# Designing a minibinder for an arginine-rich PAS domain surface

One arginine stands out on the target, a PAS domain-containing protein from Fodinicurvata: it sits on a helix and meets three side chains of the 67-residue starting binder. Nothing here has been tested at the bench, so all structures and binding outcomes are computed.

Target sequence: MGIATELYTVRSARVRHVHDYWNELRGARFAPTRAEIDPADLRDLLPSILMVDIEPEPFRVRYRLVGTQVAEVSGFDFTGRYLDELGFVSLEGEFQRTYQRVWREQVPVYTRPLWPFDSELQTRYDLGVFPLSDDGRTVTRALAIEGYEEIEKKPSIQQRNFDWQRRRTIL

Starting binder: MKSFEEIAFLLMSYLEDNNIEYEVDGNTYKLDIPVDPDDYEDILDEDDDEDVLYYDEDDGAIHLRKQ

Predicted structure:
């Protein structure tokens, strides 16, 4: 399990920006609808954003949008794939539990995953996951933002592409 | 000019708002029914490359390309 954190301790300005936007849209509801999100309002953040579908029975997470910076850091574009198909190993369980908590508790969840760029190089980033609800009762989708400010301070990490496609194919 | 991500988001929104079922794989949106490209061409600005969104009748998919 990655380190769960409270919003006030989140370091990433990108994560805080998405929180403020999401919170303004929802008003008094627990979540806004997907349709209320306007990508023009998030323009500079879109490379770090993901959108997922949440299926309840069995519980599965499917990526609908993957920002280009997320794909670059991950080493491939996993848009359209299920989380359980990506070969993330221990991180799969961590991400699954994060989305399950968002779905069950109907609140944002903030974590600091440890990303394995290779066997010798790891660093944390900030993840914020925010519920979306089209019916005002259930969470069927989530908006996620990956704050890479700590990764961006380490240029050697930015130059390394983790080849998830090669690992997934071999496994 | 809209970014790749903004166009992808708007395409997703168009398909979902019109109840068009689709499967996405990276840049390819396979549709369960044919579409008229005129119905979504408004996603692109005038300075966007017209080939950024391309509907191929042979595979029934909208293809999104980077500019």
């Amino acid at each position: 399990m990655g380190i769960a954190t409270e919003l006030y301790t989140v370091r990433s300005a990108r994560v805080r920006h998405v929180h403020d936007y999401w919170n303004e849209l929802r008003g008094a509801r627990f979540a806004p609808t997907r349709a209320e999100i306007d990508p023009a309002d998030l323009r500079d953040l879109l490379p770090s954003i993901l959108m997922v579908d949440i299926e309840p029975e069995p519980f599965r997470v499917r990526y609908r949008l993957v920002g280009t910076q997320v794909a670059e850091v991950s080493g491939f574009d996993f848009t359209g794939r299920y989380l359980d198909e990506l070969g993330f190993v221990s991180l799969e369980g961590e991400f699954q539990r994060t989305y399950q908590r968002v779905w069950r508790e109907q609140v944002p969840v903030y974590t600091r995953p440890l990303w394995p760029f290779d066997s010798e190089l790891q660093t944390r980033y900030d993840l914020g996951v925010f519920p979306l609800s089209d019916d005002g009762r259930t969470v069927t989708r989530a908006l996620a933002i990956e704050g890479y400010e700590e990764i961006e301070k380490k240029p050697s990490i930015q130059q390394r592409n983790f080849d998830w496609q090669r690992r997934r194919t071999i496994l | 000019m809209k970014s790749f991500e903004e166009i992808a988001f708007l395409l997703m929104s168009y398909l979902e708002d019109n109840n068009i079922e689709y499967e996405v794989d990276g840049n390819t949106y396979k549709l369960d029914i044919p579409v008229d490209p005129d119905d979504y061409e408004d996603i692109l600005d005038e300075d966007d490359d017209e080939d950024v969104l391309y509907y191929d009748e042979d595979d029934g998919a909208i293809h999104l390309r980077k500019q």

That arginine is Arg34, one of six surrounding a nonpolar patch formed by the target's Ile37, Pro39, Leu46, Met51 and Leu65. The binder lays its first helix over the patch, while its first strand runs past target Arg62, Arg64 and Arg81. Each variant changes the binder and is compared with the parent, the best design so far.

## F4H+E16A+E23A

What follows when two glutamates become alanine and a phenylalanine becomes histidine?

Result: Predicted affinity is much lower. On the first helix, Ala16 touches target Arg64 and hydrogen-bonds to Arg141 through its backbone, but cannot replace the glutamate's salt bridges to Arg34 and Arg141. Ala23 loses target Arg62, and His4 loses target Thr68. The binder shifts, and new salt bridges from its Asp17 and Glu21 apparently fail to compensate.

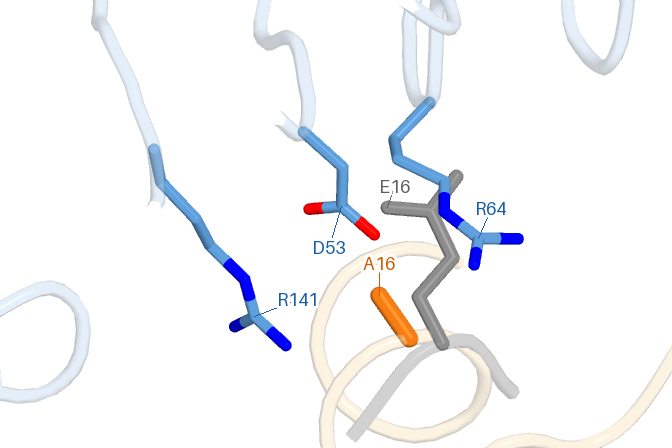
E16A near target Asp53, Arg64 and Arg141, with the parent laid onto the new pose; old side chains are gray, new ones orange and target residues blue. Here and below, any dashes link polar atoms that lie close in one sampled model; the text follows the consensus of the predictions, so the two can differ.

## E5F+F9W+Y22E

How does the binder fare with larger helix residues and an acid on its first strand?

Result: It is far less likely to bind, by the model, and has no reliable pose. The parent's Glu5 hydrogen-bonds to target Thr68, Phe9 covers the nonpolar patch, and Tyr22 rests on target Arg64. Crowding could contribute, but the three changes cannot be separated.

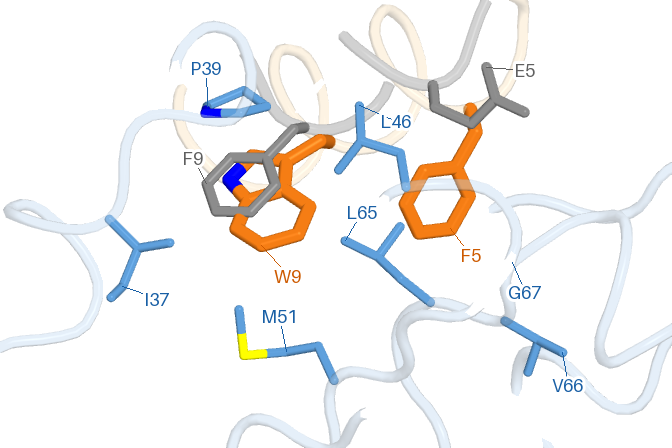
F9W and E5F with target Ile37, Pro39, Leu46, Met51 and Leu65.

## E16D+Y22F+Y29W

What do three conservative changes do together?

Result: They are predicted to impair binding. Asp16 keeps both salt bridges, Phe22 still lies against target Arg64, and Trp29, on the second strand, packs more fully on target Leu65. The cost may lie elsewhere: the binder's Glu5 and Gly26 each lose a hydrogen bond, and Glu21 replaces Glu23 as the partner of target Arg62.

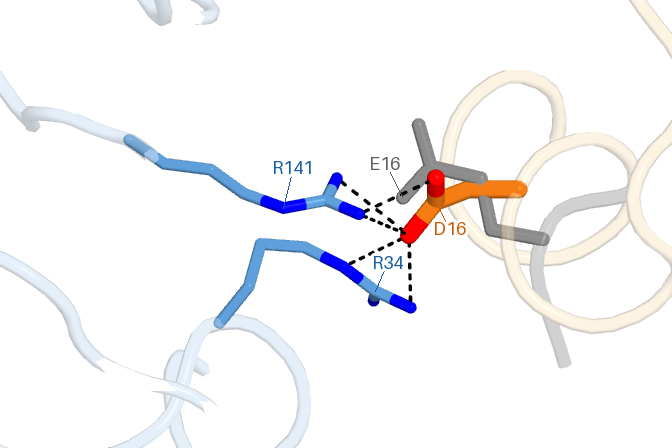
E16D with target Arg34 and Arg141.

## E5D

Does shortening an acid near the start of the helix matter?

Result: Predicted affinity is higher, and this variant becomes the parent. Asp5 gives up contact with target Pro47 but keeps Leu46 and the hydrogen bonds to Thr68's backbone and side chain. The binder's Glu6 now reaches target Leu46 too. A shorter side chain may hold the same bonds with less flexibility to lose.

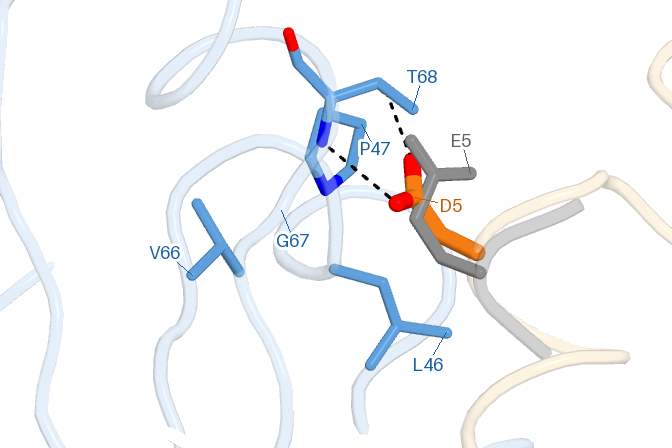
E5D with target Leu46, Pro47 and Thr68.

## N19G+T28V+D48N

What comes of changing two loop residues and one on the second strand?

Result: The combination is expected to enhance affinity, and all three changes are carried forward. None of these positions touches the target steadily, before or after, so contacts do not explain the gain. Glycine suits turns and valine suits strands, which might steady the binder's fold.

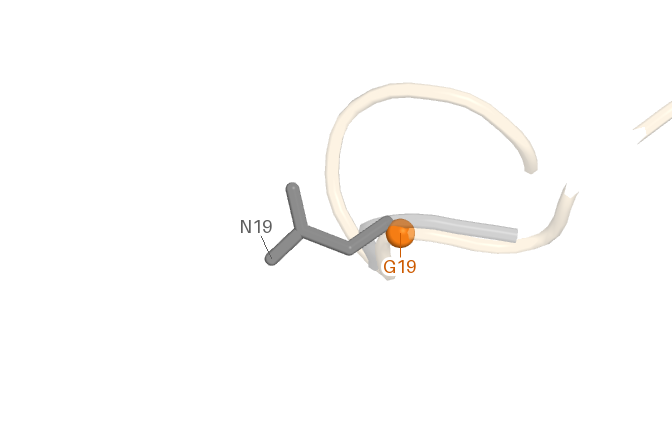
N19G, with no target residue close enough to draw.

## E6D+E16R+V24I

What happens when one helix acid shortens, another turns basic, and a strand valine grows?

Result: The set is predicted to be strongly deleterious, and no dependable pose emerges. In the parent, Glu6 pairs with target Arg43 and Val24 rests on target Thr79. Arg16 would put a positive charge beside target Arg34 and Arg141, a plausible but unproven source of trouble.

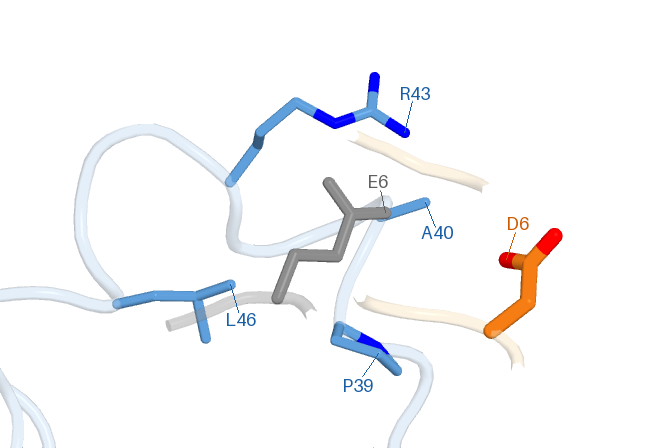
E6D near target Pro39, Arg43 and Leu46, with the variant laid onto the parent's pose.

## D25E

Does the length of this first-strand acid matter?

Result: The change is predicted to be neutral, so the parent stays. Glutamate forms the same salt bridge with target Arg81 as aspartate does, probably because the flexible arginine can accommodate either.

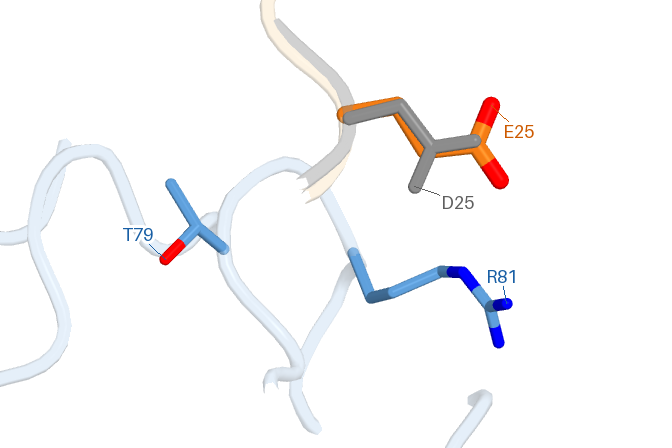
D25E with target Thr79 and Arg81.

## E6K+Y22N+G26Y

How does a charge reversal fare alongside a tyrosine removed and another added?

Result: These changes are expected to reduce affinity. Lys6 loses the salt bridge to target Arg43, and the binder's Glu23 loses target Arg62. Asn22 hydrogen-bonds to target Arg64, while Tyr26, in a loop, meets target Asp77 and keeps the backbone bond to Thr79. The lost charge pairs seem to outweigh these additions.

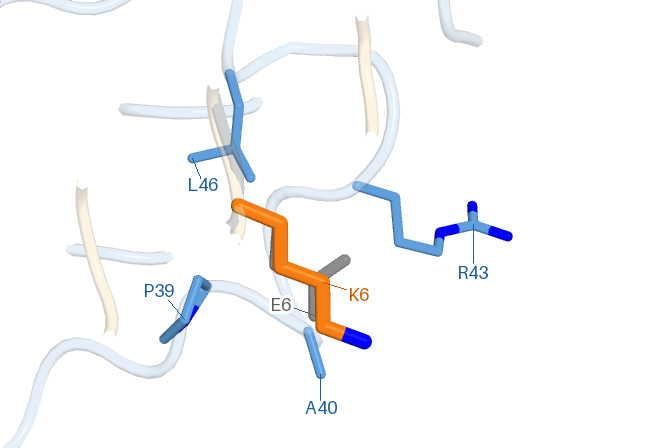
E6K with target Pro39, Arg43 and Leu46.

## D5E+E6R+D25N

What if position 5 reverts while two other acids are replaced?

Result: Predicted affinity is far lower. Arg6 packs against target Pro39 and Ala40 but brings a like charge near Arg43, the glutamate's former partner. Uncharged Asn25 only grazes target Arg81, and Glu5 lacks the bond to the target's Thr68 backbone. Each loss may contribute.

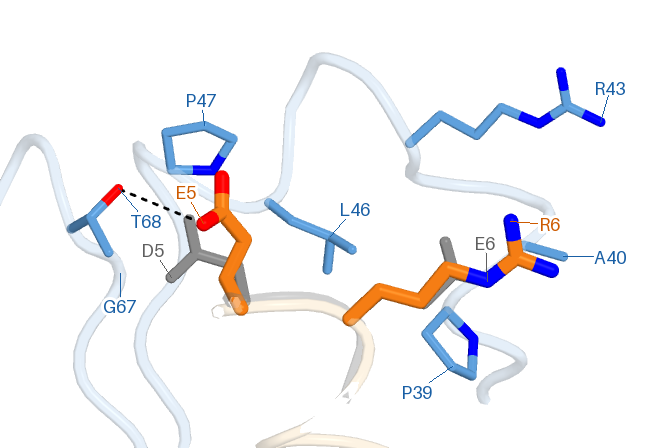
D5E and E6R with target Pro39, Arg43, Leu46 and Thr68.

## D5F

What does an aromatic ring do at this helix position?

Result: It is predicted to impair binding. Phe5 spreads over target Leu46, Ile49, Leu65, Val66 and Gly67, but cannot make aspartate's hydrogen bonds to Thr68. The binder's Phe4 loses that threonine as well. This single change suggests that polar anchoring is worth more here than broader packing.

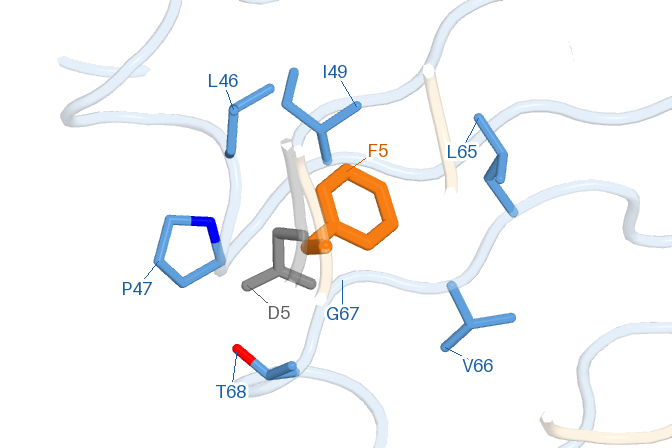
D5F with target Leu46, Ile49, Leu65, Val66, Gly67 and Thr68.

## D5E+L10A+E23P

How does reverting position 5 combine with a helix alanine and a strand proline?

Result: Binding becomes much less likely, by the model. Glu5 keeps both bonds to target Thr68, but Ala10 no longer reaches target Pro39. Pro23 drops the salt bridge to target Arg62 and may distort the strand. The binder's Met12 and Asp17 also lose target Met51 and Arg34, respectively.

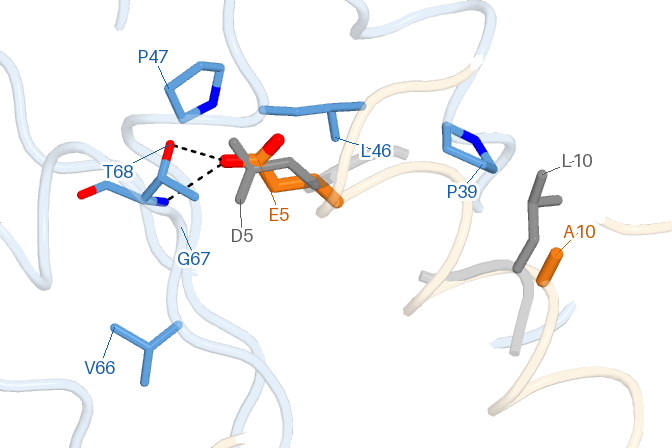
D5E and L10A with target Pro39, Leu46 and Thr68.

## F4T+E6L+F9V

What follows when two helix rings shrink and an acid turns nonpolar?

Result: A large drop in affinity is expected. Val9 retains target Pro39 and Leu65 but loses Ile37 and Met51, and Thr4 hardly reaches target Thr68. Leu6 packs nearby but cannot pair with target Arg43. A new salt bridge from binder Lys66 to target Asp77 apparently falls short of compensating.

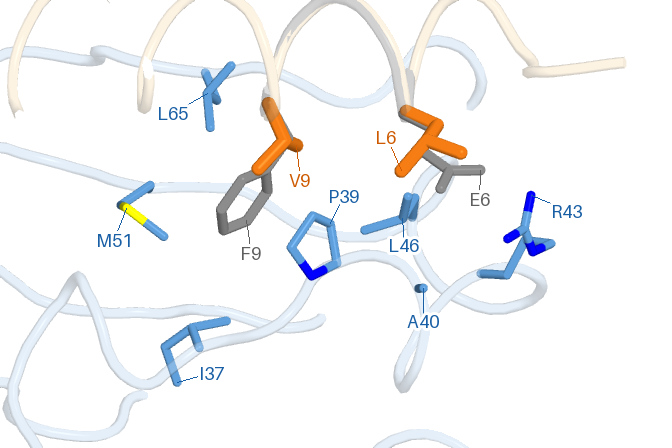
F9V and E6L with target Ile37, Pro39, Arg43, Met51 and Leu65.

## E6R+L10F+E16Q

What is the effect of replacing both helix glutamates that face arginines and enlarging Leu10?

Result: The combination is predicted to impair binding severely. Phe10 rests on target Pro39 as leucine did, but Arg6 loses target Arg43. Gln16 trades its salt bridges for a hydrogen bond to target Asp53 and packing on Arg64. Lost charge pairing is the likeliest explanation.

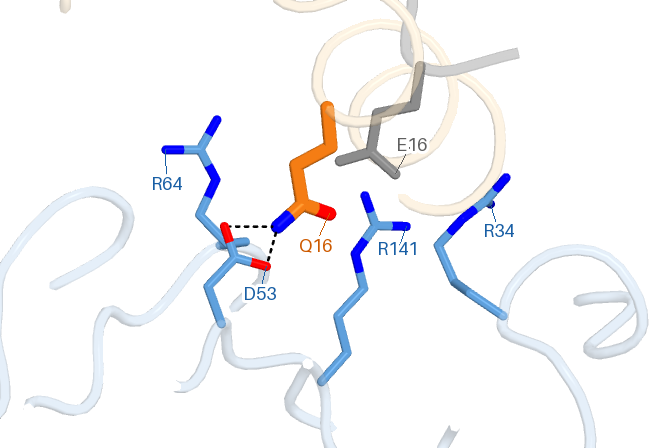
E16Q with target Arg34, Asp53, Arg64 and Arg141.

## E23P+G26R+K66L

How do a strand proline and two loop changes affect the design?

Result: Predicted affinity falls sharply. Pro23 loses target Arg62, while Arg26 gives up glycine's backbone bond to target Thr79 and places its positive charge beside Arg81. The binder's Asp25 loses that arginine too, suggesting that the strand's end is disrupted. Leu66 sheds only a marginal contact with target Thr68.

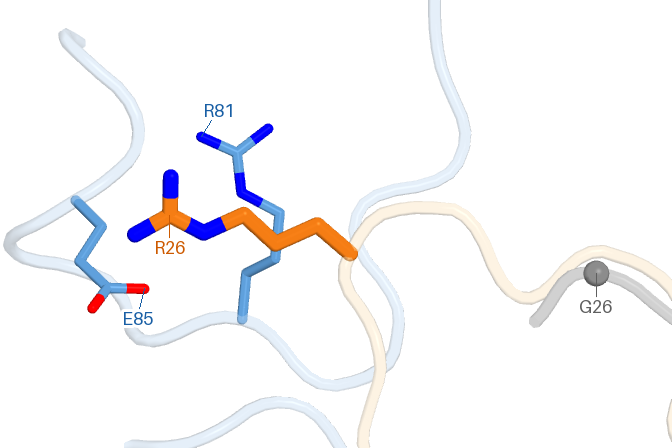
G26R near target Arg81 and Glu85, with the parent laid onto the new pose.

## F4G+D5A+E16A

What happens when three helix side chains are cut back?

Result: The variant is much less likely to bind, by the model, and cannot be placed with confidence. It lacks the groups that held target Thr68 at one end of the helix and Arg34 and Arg141 at the other. Glycine may also loosen the helix.

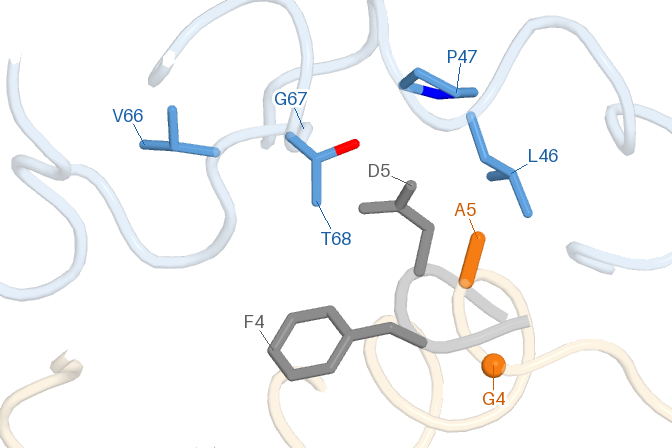
D5A and F4G with target Leu46, Pro47 and Thr68.

## S13Q

What does a longer polar side chain do in the middle of the helix?

Result: Predicted affinity is essentially unchanged, and the parent is retained. Serine's hydrogen bond to target Arg34 gives way to one from glutamine to the target's Ile37 backbone, apparently an even exchange.

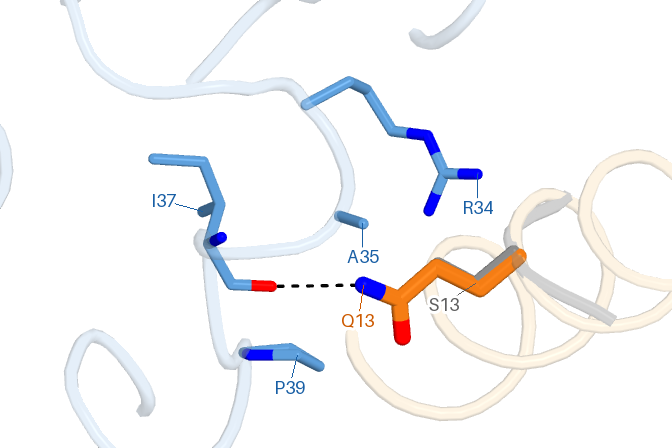
S13Q with target Arg34 and Ile37.

## F9L+E23Q+V24T

What comes of a helix leucine and two neutral, polar strand residues?

Result: Together they are predicted to be neutral and are not kept. Leu9 loses target Ile37 but holds Pro39, Met51 and Leu65. Gln23 hydrogen-bonds to target Arg62 in place of the salt bridge, and Thr24 only brushes target Thr79. The binder loses its bonds to target Arg81 and Thr79, perhaps offset by new contacts from its Met12 and Tyr22 to Arg64.

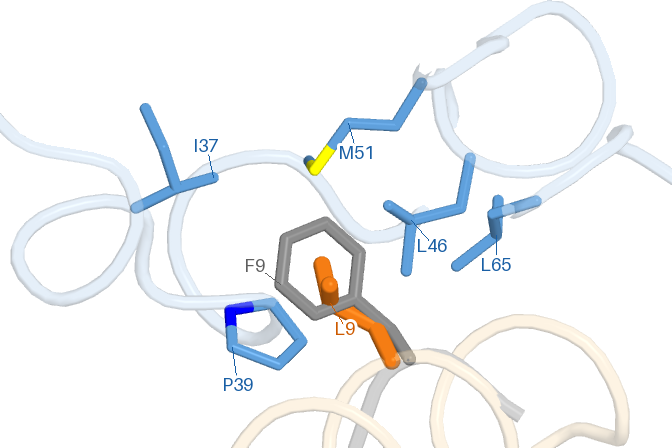
F9L with target Ile37, Pro39, Met51 and Leu65.

## F4Y+D25E+H63Y

How do two new tyrosines combine with the longer acid at position 25?

Result: They are predicted to improve binding, giving a new parent. Tyr4 keeps the packing on target Thr68, Glu25 keeps target Arg81, and binder Asp5 adds contact with target Gly67. Tyr63, on the fourth strand, has no steady partner on the target. D25E alone is predicted to be neutral, which points to the tyrosines or the combination, though contacts say little about why.

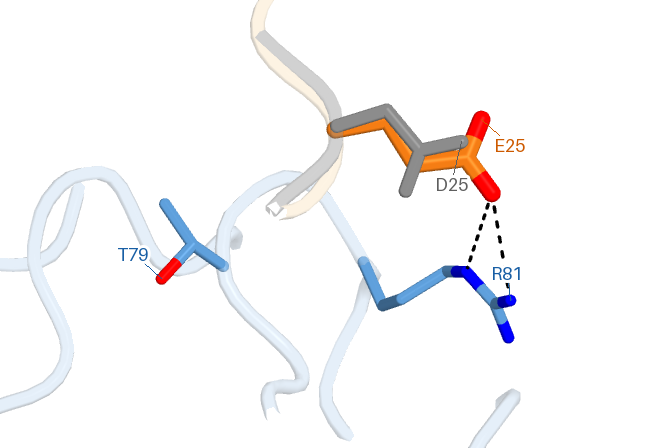
D25E with target Thr79 and Arg81.

## Y22K

What does lysine do in place of this first-strand tyrosine?

Result: The change is predicted to be highly deleterious. Tyrosine packs against target Arg64, whereas lysine finds no steady contact and is plausibly repelled by the arginines. The pose shifts, separating binder Glu25 from target Arg81 and binder Asp5 from target Gly67.

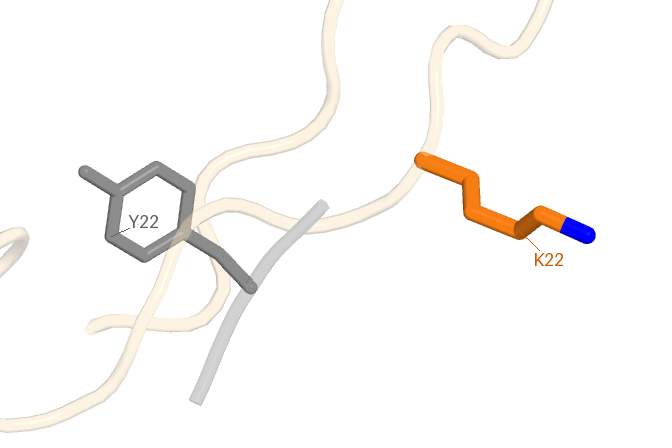
Y22K, with the parent laid onto the new pose and no target residue close enough to draw.

## What this target wants from a binder

The best design carries F4Y+E5D+N19G+D25E+T28V+D48N+H63Y. Its predicted affinity is far higher than the starting binder's, and its interface is modelled with confidence.

Final binder: MKSYDEIAFLLMSYLEDNGIEYEVEGNVYKLDIPVDPDDYEDILDEDNDEDVLYYDEDDGAIYLRKQ

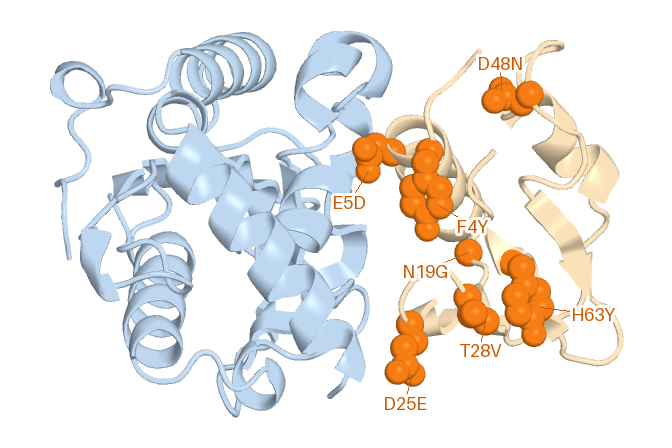
The final complex, with the target pale blue, the binder pale orange and side chains that differ from the start as orange spheres.

The predictions favor a nonpolar center flanked by acids. The binder's Phe9, Leu10 and Met12 cover the target's nonpolar patch, with leucine tolerated at position 9 in one combination. Binder Glu6 pairs with target Arg43, Glu16 with Arg34 and Arg141, Asp17 with Arg34, and Glu23 with Arg62. Either acid at position 25 suits target Arg81.

At target Thr68, the predictions prefer aspartate at binder position 5, beside an aromatic ring at 4. Position 13 accepts serine or glutamine. Along the strand, binder Tyr22 rests on target Arg64, while Val24 and the Gly26 backbone hold target Thr79.

The clearest things to avoid are phenylalanine at position 5 and lysine at 22, each predicted to be deleterious alone. Positive charges at 6, 16 or 26, proline at 23 and small residues at 4, 9 or 10 also look unfavorable, though they appear only alongside other changes.